Client: The target is a carrier domain-containing protein from Caulobacteraceae: MIAEQRRAACDPRIDGIVQGLLAKRGRPAVTDLDQDLNEAGLTSVDMVNLMLAVEGEFDIEIPAALMKPEHFRTLRAIEALVAKVTAA

The starting design is a 93-residue minibinder: SYAMRYLRPLMIMIEYYYSEFKKRPPGSEERRIIISHLESLISAARTLVDAIRSGRLGELNLEFGDEEDEEFDMEEVSRYADRLAEIRRRVFN

Predicted complex (target, then binder):
Amino acid sequence: MIAEQRRAACDPRIDGIVQGLLAKRGRPAVTDLDQDLNEAGLTSVDMVNLMLAVEGEFDIEIPAALMKPEHFRTLRAIEALVAKVTAA
Amino acid sequence: SYAMRYLRPLMIMIEYYYSEFKKRPPGSEERRIIISHLESLISAARTLVDAIRSGRLGELNLEFGDEEDEEFDMEEVSRYADRLAEIRRRVFN
């Protein structure tokens, strides 16, 4: 029951991208949507790789004006950004 | 070019943090944090630019096993290299 709710709380595509980057850095998975990903072990370079992976996965082009750390700091922020860009 | 797809957002983030760096007082904790981000990003961008200019891009990314036959706008790459050097000098002396 609880595990099913957590899966529903995060888009599996975004979750997969972020967990993949964390695994590449030898870091444990992040399940808290509000965990600061830089504190969890992702570098600023990882954030750029994250941006590109999100663009590819969702077939979107993130405007340069939205390429700011605040939009990629947490899983929740990334989901909000994707929703914003896709709602156009 | 595939490498240019990575270099351009790297430069966008570097310009963002450099703009934020200039807004913070010297010696502030905020400026120190920004410098840490710039160090990581600038190092990555310099490595990529150097690999493009030397024709050794395949050595950086073994996952793809790419050939060194990609076309690059070398004037754009040179402008990025100059900008990286300028920012690095202003941030790190």
């Amino acid at each position: 029951m609880i595990a099913e709710q957590r899966r529903a709380a995060c888009d599996p595509r975004i979750d997969g991208i972020v967990q993949g980057l964390l695994a590449k850095r030898g870091r444990p998975a992040v399940t808290d949507l509000d965990q600061d990903l830089n504190e969890a072990g992702l570098t600023s370079v990882d954030m750029v790789n994250l941006m590109l992976a999100v663009e590819g996965e969702f077939d979107i082009e993130i405007p340069a004006a939205l390429m700011k750390p605040e939009h990629f700091r947490t899983l929740r922020a990334i989901e909000a950004l994707v929703a914003k860009v896709t709602a156009a | 070019s595939y490498a240019m797809r990575y270099l351009r957002p790297l430069m966008i983030m570097i310009e963002y943090y450099y703009s934020e760096f200039k807004k913070r007082p010297p010696g502030s904790e905020e400026r120190r944090i920004i410098i840490s981000h710039l160090e990581s990003l600038i190092s990555a961008a310099r490595t990529l630019v150097d690999a493009i200019r030397s024709g050794r891009l395949g050595e950086l990314n073994l996952e793809f096993g790419d050939e060194e036959d990609e076309e690059f706008d070398m004037e754009e790459v040179s402008r990025y290299a100059d900008r990286l050097a300028e920012i690095r000098r202003r941030v790190f002396n």

Where do they meet?

Consultant: The binder's first helix covers a mostly nonpolar patch of target residues V48, M51, L52, A64, M67, K68 and P69. Its second helix rests on target S44 and V45. Every structure and binding effect here comes from computation, not experiment.

Client: Does the binder mutant with H37→T and S40→Q lose affinity for the target?

Consultant: Yes, predicted affinity is lost. On the second helix, threonine only brushes target S44, where histidine packed, and glutamine stays marginal. Binder Y16 and A44 also lose their packing on target K68 and V45, respectively.

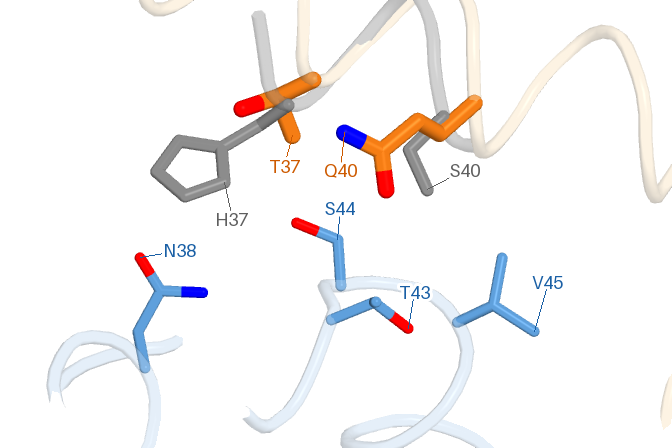
H37→T and S40→Q, with old side chains gray, new ones orange, and target N38, T43, S44 and V45 blue. Only one of the repeated predictions is pictured each time, with dashes for its possible hydrogen bonds; the text follows the consensus of the predictions, so the two can differ.

Client: Is the H37→L, S40→H mutant going to bind worse?

Consultant: Yes, far worse in the prediction, with no reliable bound arrangement. Losing histidine's fit against target S44 may matter, but neither mutation is tested alone.

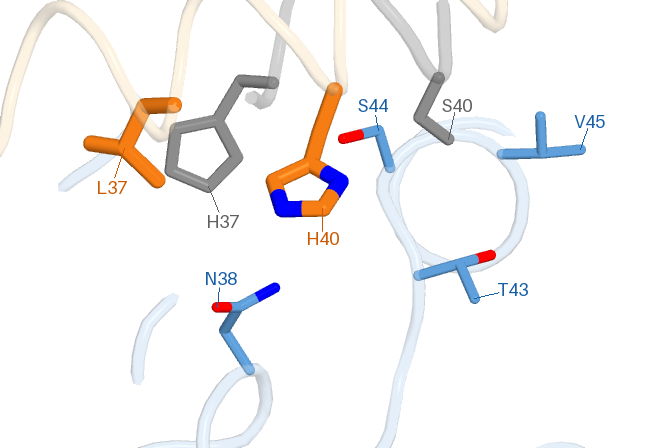
H37→L and S40→H beside target N38, T43, S44 and V45.

Client: Are R5→A and E63→L likely to make the binder stickier?

Consultant: No, predicted binding is about unchanged. Binder position 5 grazes target L52 either way, and loop position 63 finds no lasting contact.

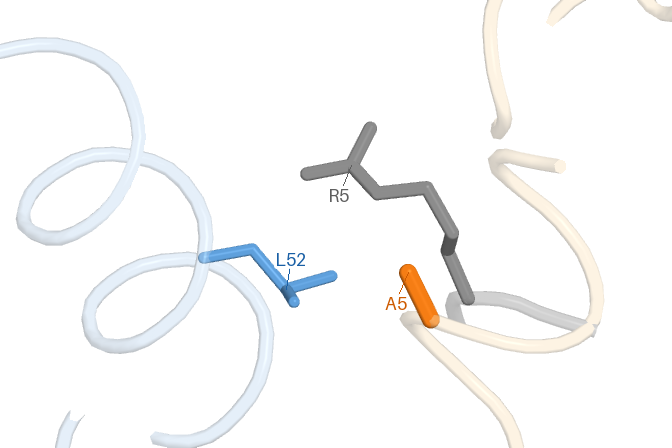
R5→A near target L52.

Client: Does I12→Q reduce the binder's affinity?

Consultant: Yes, it reduces the computed affinity. Glutamine still packs from the first helix against target A64 and M67, but its polar amide probably suits them less than isoleucine does. Binder A44 also loses its packing on target V45.

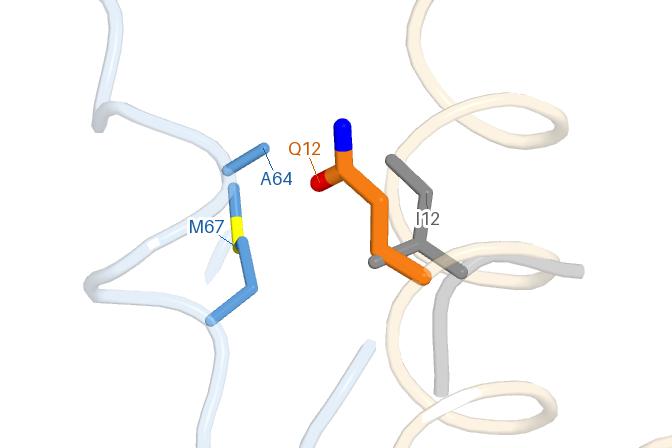
I12→Q with target A64 and M67.

Client: Does the M13→K, Y16→I mutant lose affinity?

Consultant: Yes, a large loss is predicted, and no dependable pose emerges. Binder M13 lay against target V48, M51 and P69, and binder Y16 against target K68 and P69. Burying lysine's charge could be costly, though losing the ring may contribute.

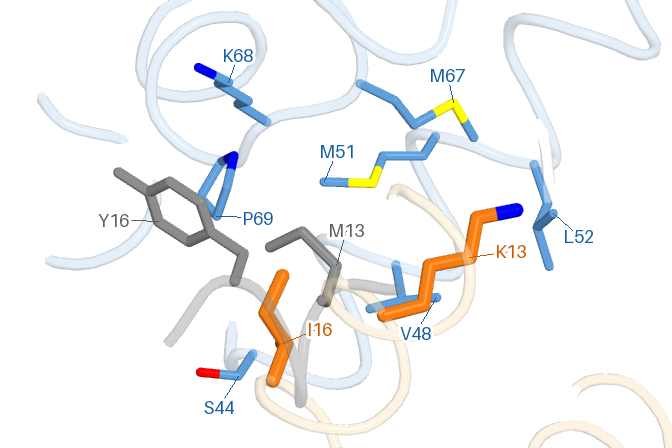
M13→K and Y16→I with target V48, M51, K68 and P69.

Client: Is the Y17→F mutant going to bind worse?

Consultant: No, about equally, as modelled. Both rings rest on target P69, suggesting the hydroxyl is dispensable.

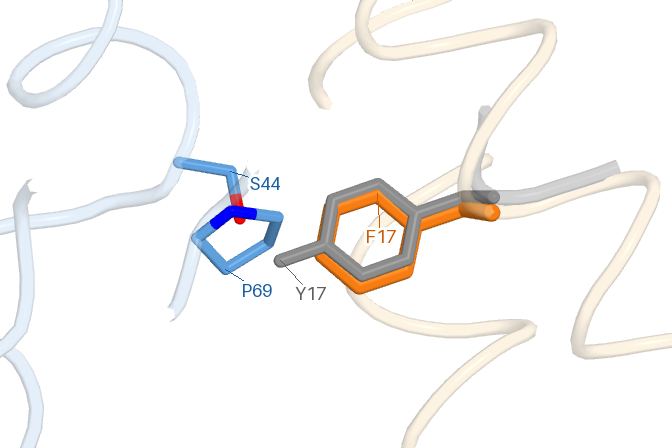
Y17→F with target S44 and P69.

Client: Is Y6→S likely to make the binder stickier?

Consultant: No, little change is expected. Tyrosine packs against target L52, whereas serine merely skims target V48 and L52, so the ring apparently contributes little.

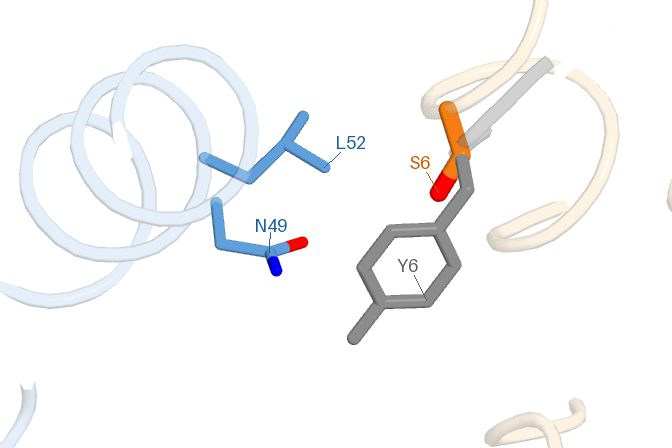
Y6→S near target N49 and L52.

Client: Does E63→P reduce affinity?

Consultant: No, it leaves predicted affinity about as is. Glutamate had no steady partner, and proline only grazes target N49, consistent with a peripheral loop.

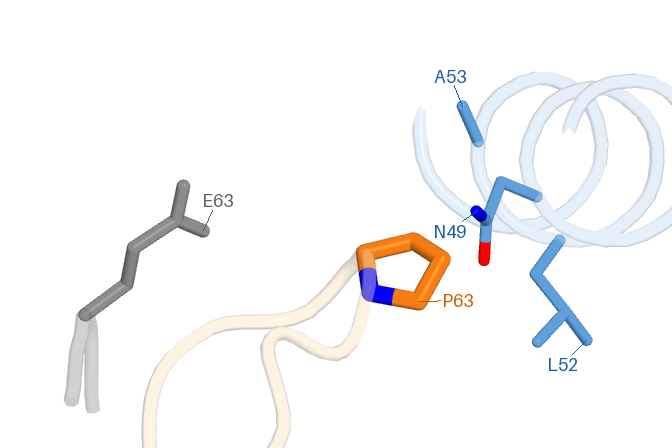
E63→P near target N49, L52 and A53, with the old binder laid onto the new pose.

Client: Does the L41→F mutant lose affinity?

Consultant: Yes, modelled affinity is lost. Leucine sits on target S44 and V45; phenylalanine keeps S44 but trades V45 for V48. Binder M13 loses its packing on target V48, and binder A44 on target V45, suggesting the ring crowds its neighbours.

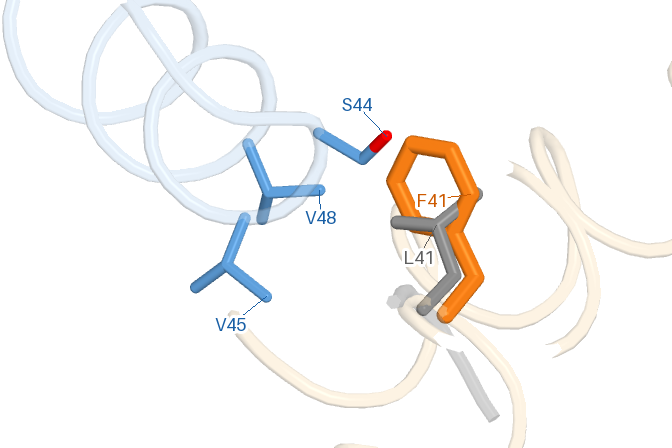
L41→F with target S44, V45 and V48.

Client: Is the S40→L mutant going to bind worse?

Consultant: No, it is predicted to bind better, and replaces the starting design as the running best. Serine only brushed target T43, S44 and V45. Leucine reaches far enough to pack against T43 in a target loop, plausibly using threonine's methyl group.

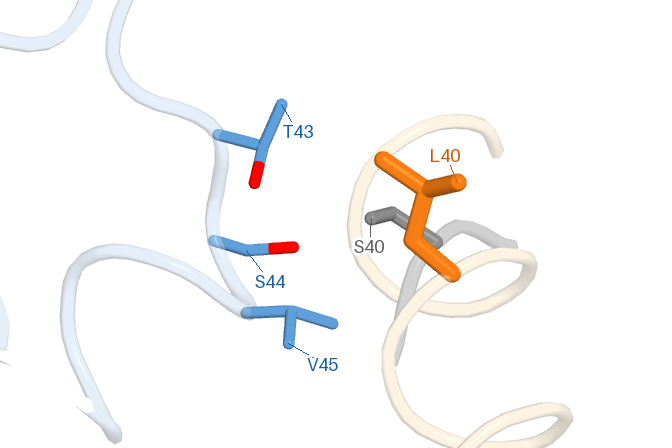
S40→L with target T43, S44 and V45.

Client: Are Y16→F and L40→F likely to make that design stickier?

Consultant: No, far less sticky by prediction, with no trustworthy placement. In the running best, binder Y16 rests on target P69 and binder L40 on target T43. This pair alone cannot separate the lost hydroxyl from the added bulk.

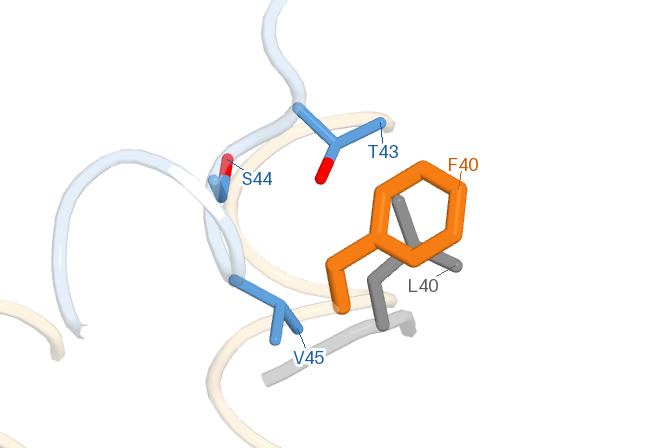
L40→F, one of the paired mutations, with target T43, S44 and V45.

Client: Does L40→F alone reduce affinity?

Consultant: Yes, it sharply reduces predicted affinity. The ring gives up target T43 and scarcely reaches target S44 and V45. Binder H37 loses its packing and backbone hydrogen bond with target S44, though another hydrogen bond forms between them. A rigid ring apparently fits poorly where leucine works.

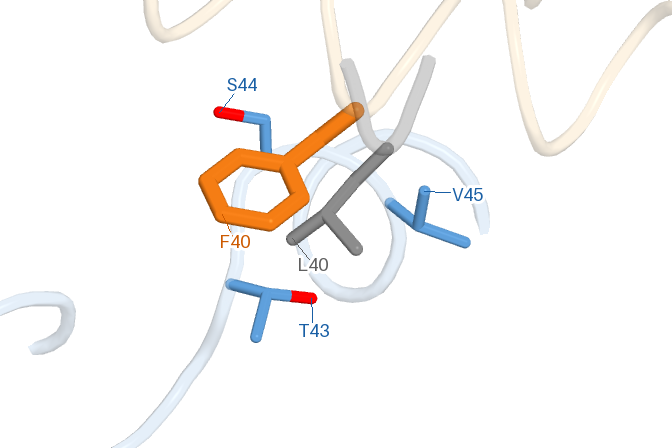
L40→F alone, with target T43, S44 and V45.

Client: Does the Y6→R, P9→A mutant lose affinity?

Consultant: No, it gains predicted affinity, and both mutations join L40 in the running best. Tyrosine had come to hydrogen-bond with target N49 and pack on target V48 and L52; arginine keeps N49 and L52. Alanine retains proline's contact with target M67 but drops V48, while binder Y2 gains packing on target L52. Removing proline may regularize the first helix, but neither mutation can be credited separately.

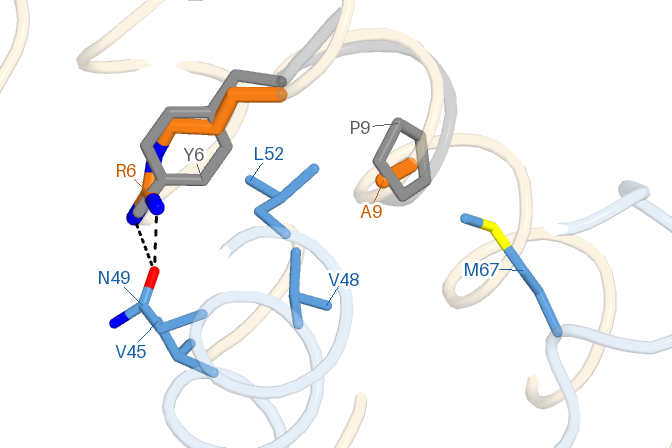
Y6→R and P9→A with target V48, N49, L52 and M67.

Client: Is the I12→Y, H37→Y mutant going to bind worse?

Consultant: Yes, far worse as computed, with no convincing pose. Binder I12 fitted against target A64 and M67, and binder H37 against target S44. Tyrosine may be too large at either spot.

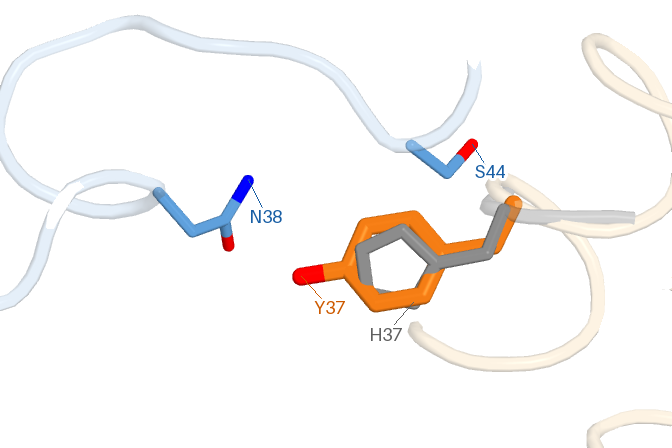
H37→Y near target N38 and S44, with the mutant laid onto the earlier pose.

Client: Is L10→G likely to make the binder stickier?

Consultant: No, it is expected to stay about the same. Leucine's packing on target V48 dwindles to a faint touch, and the contacts don't explain why that is tolerated.

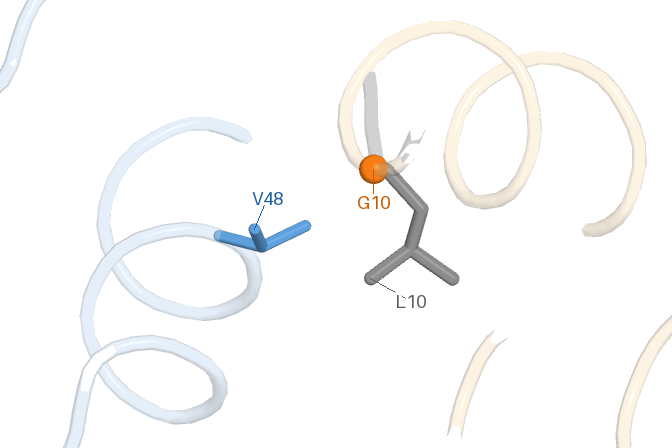
L10→G beside target V48.

Client: Do R5→Y and L41→S reduce affinity?

Consultant: Yes, they greatly reduce modelled affinity and leave the pose uncertain. In the running best, binder R5 now forms salt bridges with target E55 and E61 and a hydrogen bond to the backbone of target I62. Tyrosine lacks that charge, and serine lacks the bulk leucine placed against target S44 and V45. Either loss could be responsible.

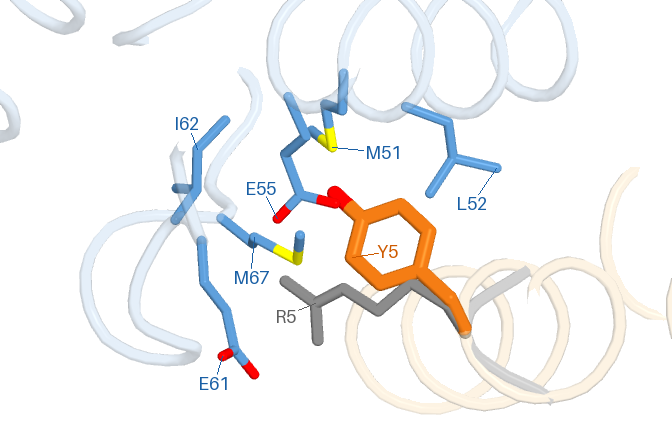
R5→Y near target E55, E61 and I62, with the mutant laid onto the earlier pose.

Client: Does the I12→E, L41→M mutant lose affinity?

Consultant: Yes, a loss is predicted. Glutamate keeps isoleucine's contacts with target A64 and M67 but brings charge to a nonpolar surface. Methionine holds target S44 without V45. Binder Y2 and A9 also lose their packing on target L52 and M67, respectively. Both mutations may contribute.

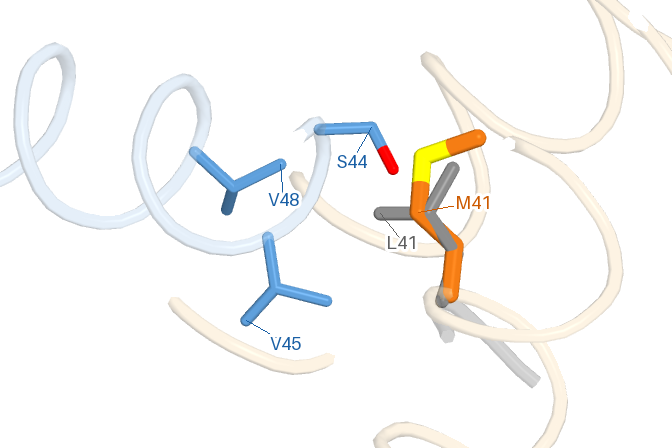
L41→M with target S44, V45 and V48.

Client: Which design is best overall?

Consultant: The one carrying Y6→R, P9→A and S40→L, predicted to bind far better than the start, with a confidently modelled interface: SYAMRRLRALMIMIEYYYSEFKKRPPGSEERRIIISHLELLISAARTLVDAIRSGRLGELNLEFGDEEDEEFDMEEVSRYADRLAEIRRRVFN

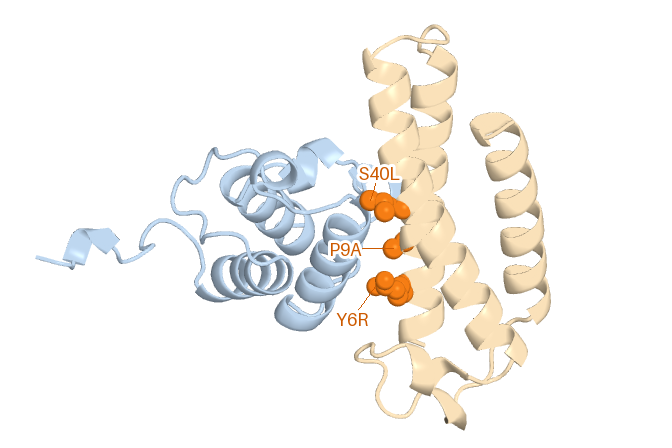
The final complex, with the target pale blue, the binder pale orange, and the side chains from Y6→R, P9→A and S40→L as orange spheres.

Client: What does this target want from a binder?

Consultant: On the first helix, the predictions favor nonpolar side chains: I12 against target A64 and M67, M13 against target V48, M51 and P69, and rings at 16 and 17 over target P69. They favor R6 and A9 as a pair, in a design where binder Y2 covers target L52 and binder R5 meets target E55 and E61.

On the second helix, they favor leucines at 40 and 41 against target T43, S44 and V45, with binder H37 retained, although it is only ever changed alongside another position. Binder position 10 and loop position 63 appear tolerant. The predictions disfavor phenylalanine at 40 or 41 and a polar side chain at 12, and, less certainly, charge at 12 or 13.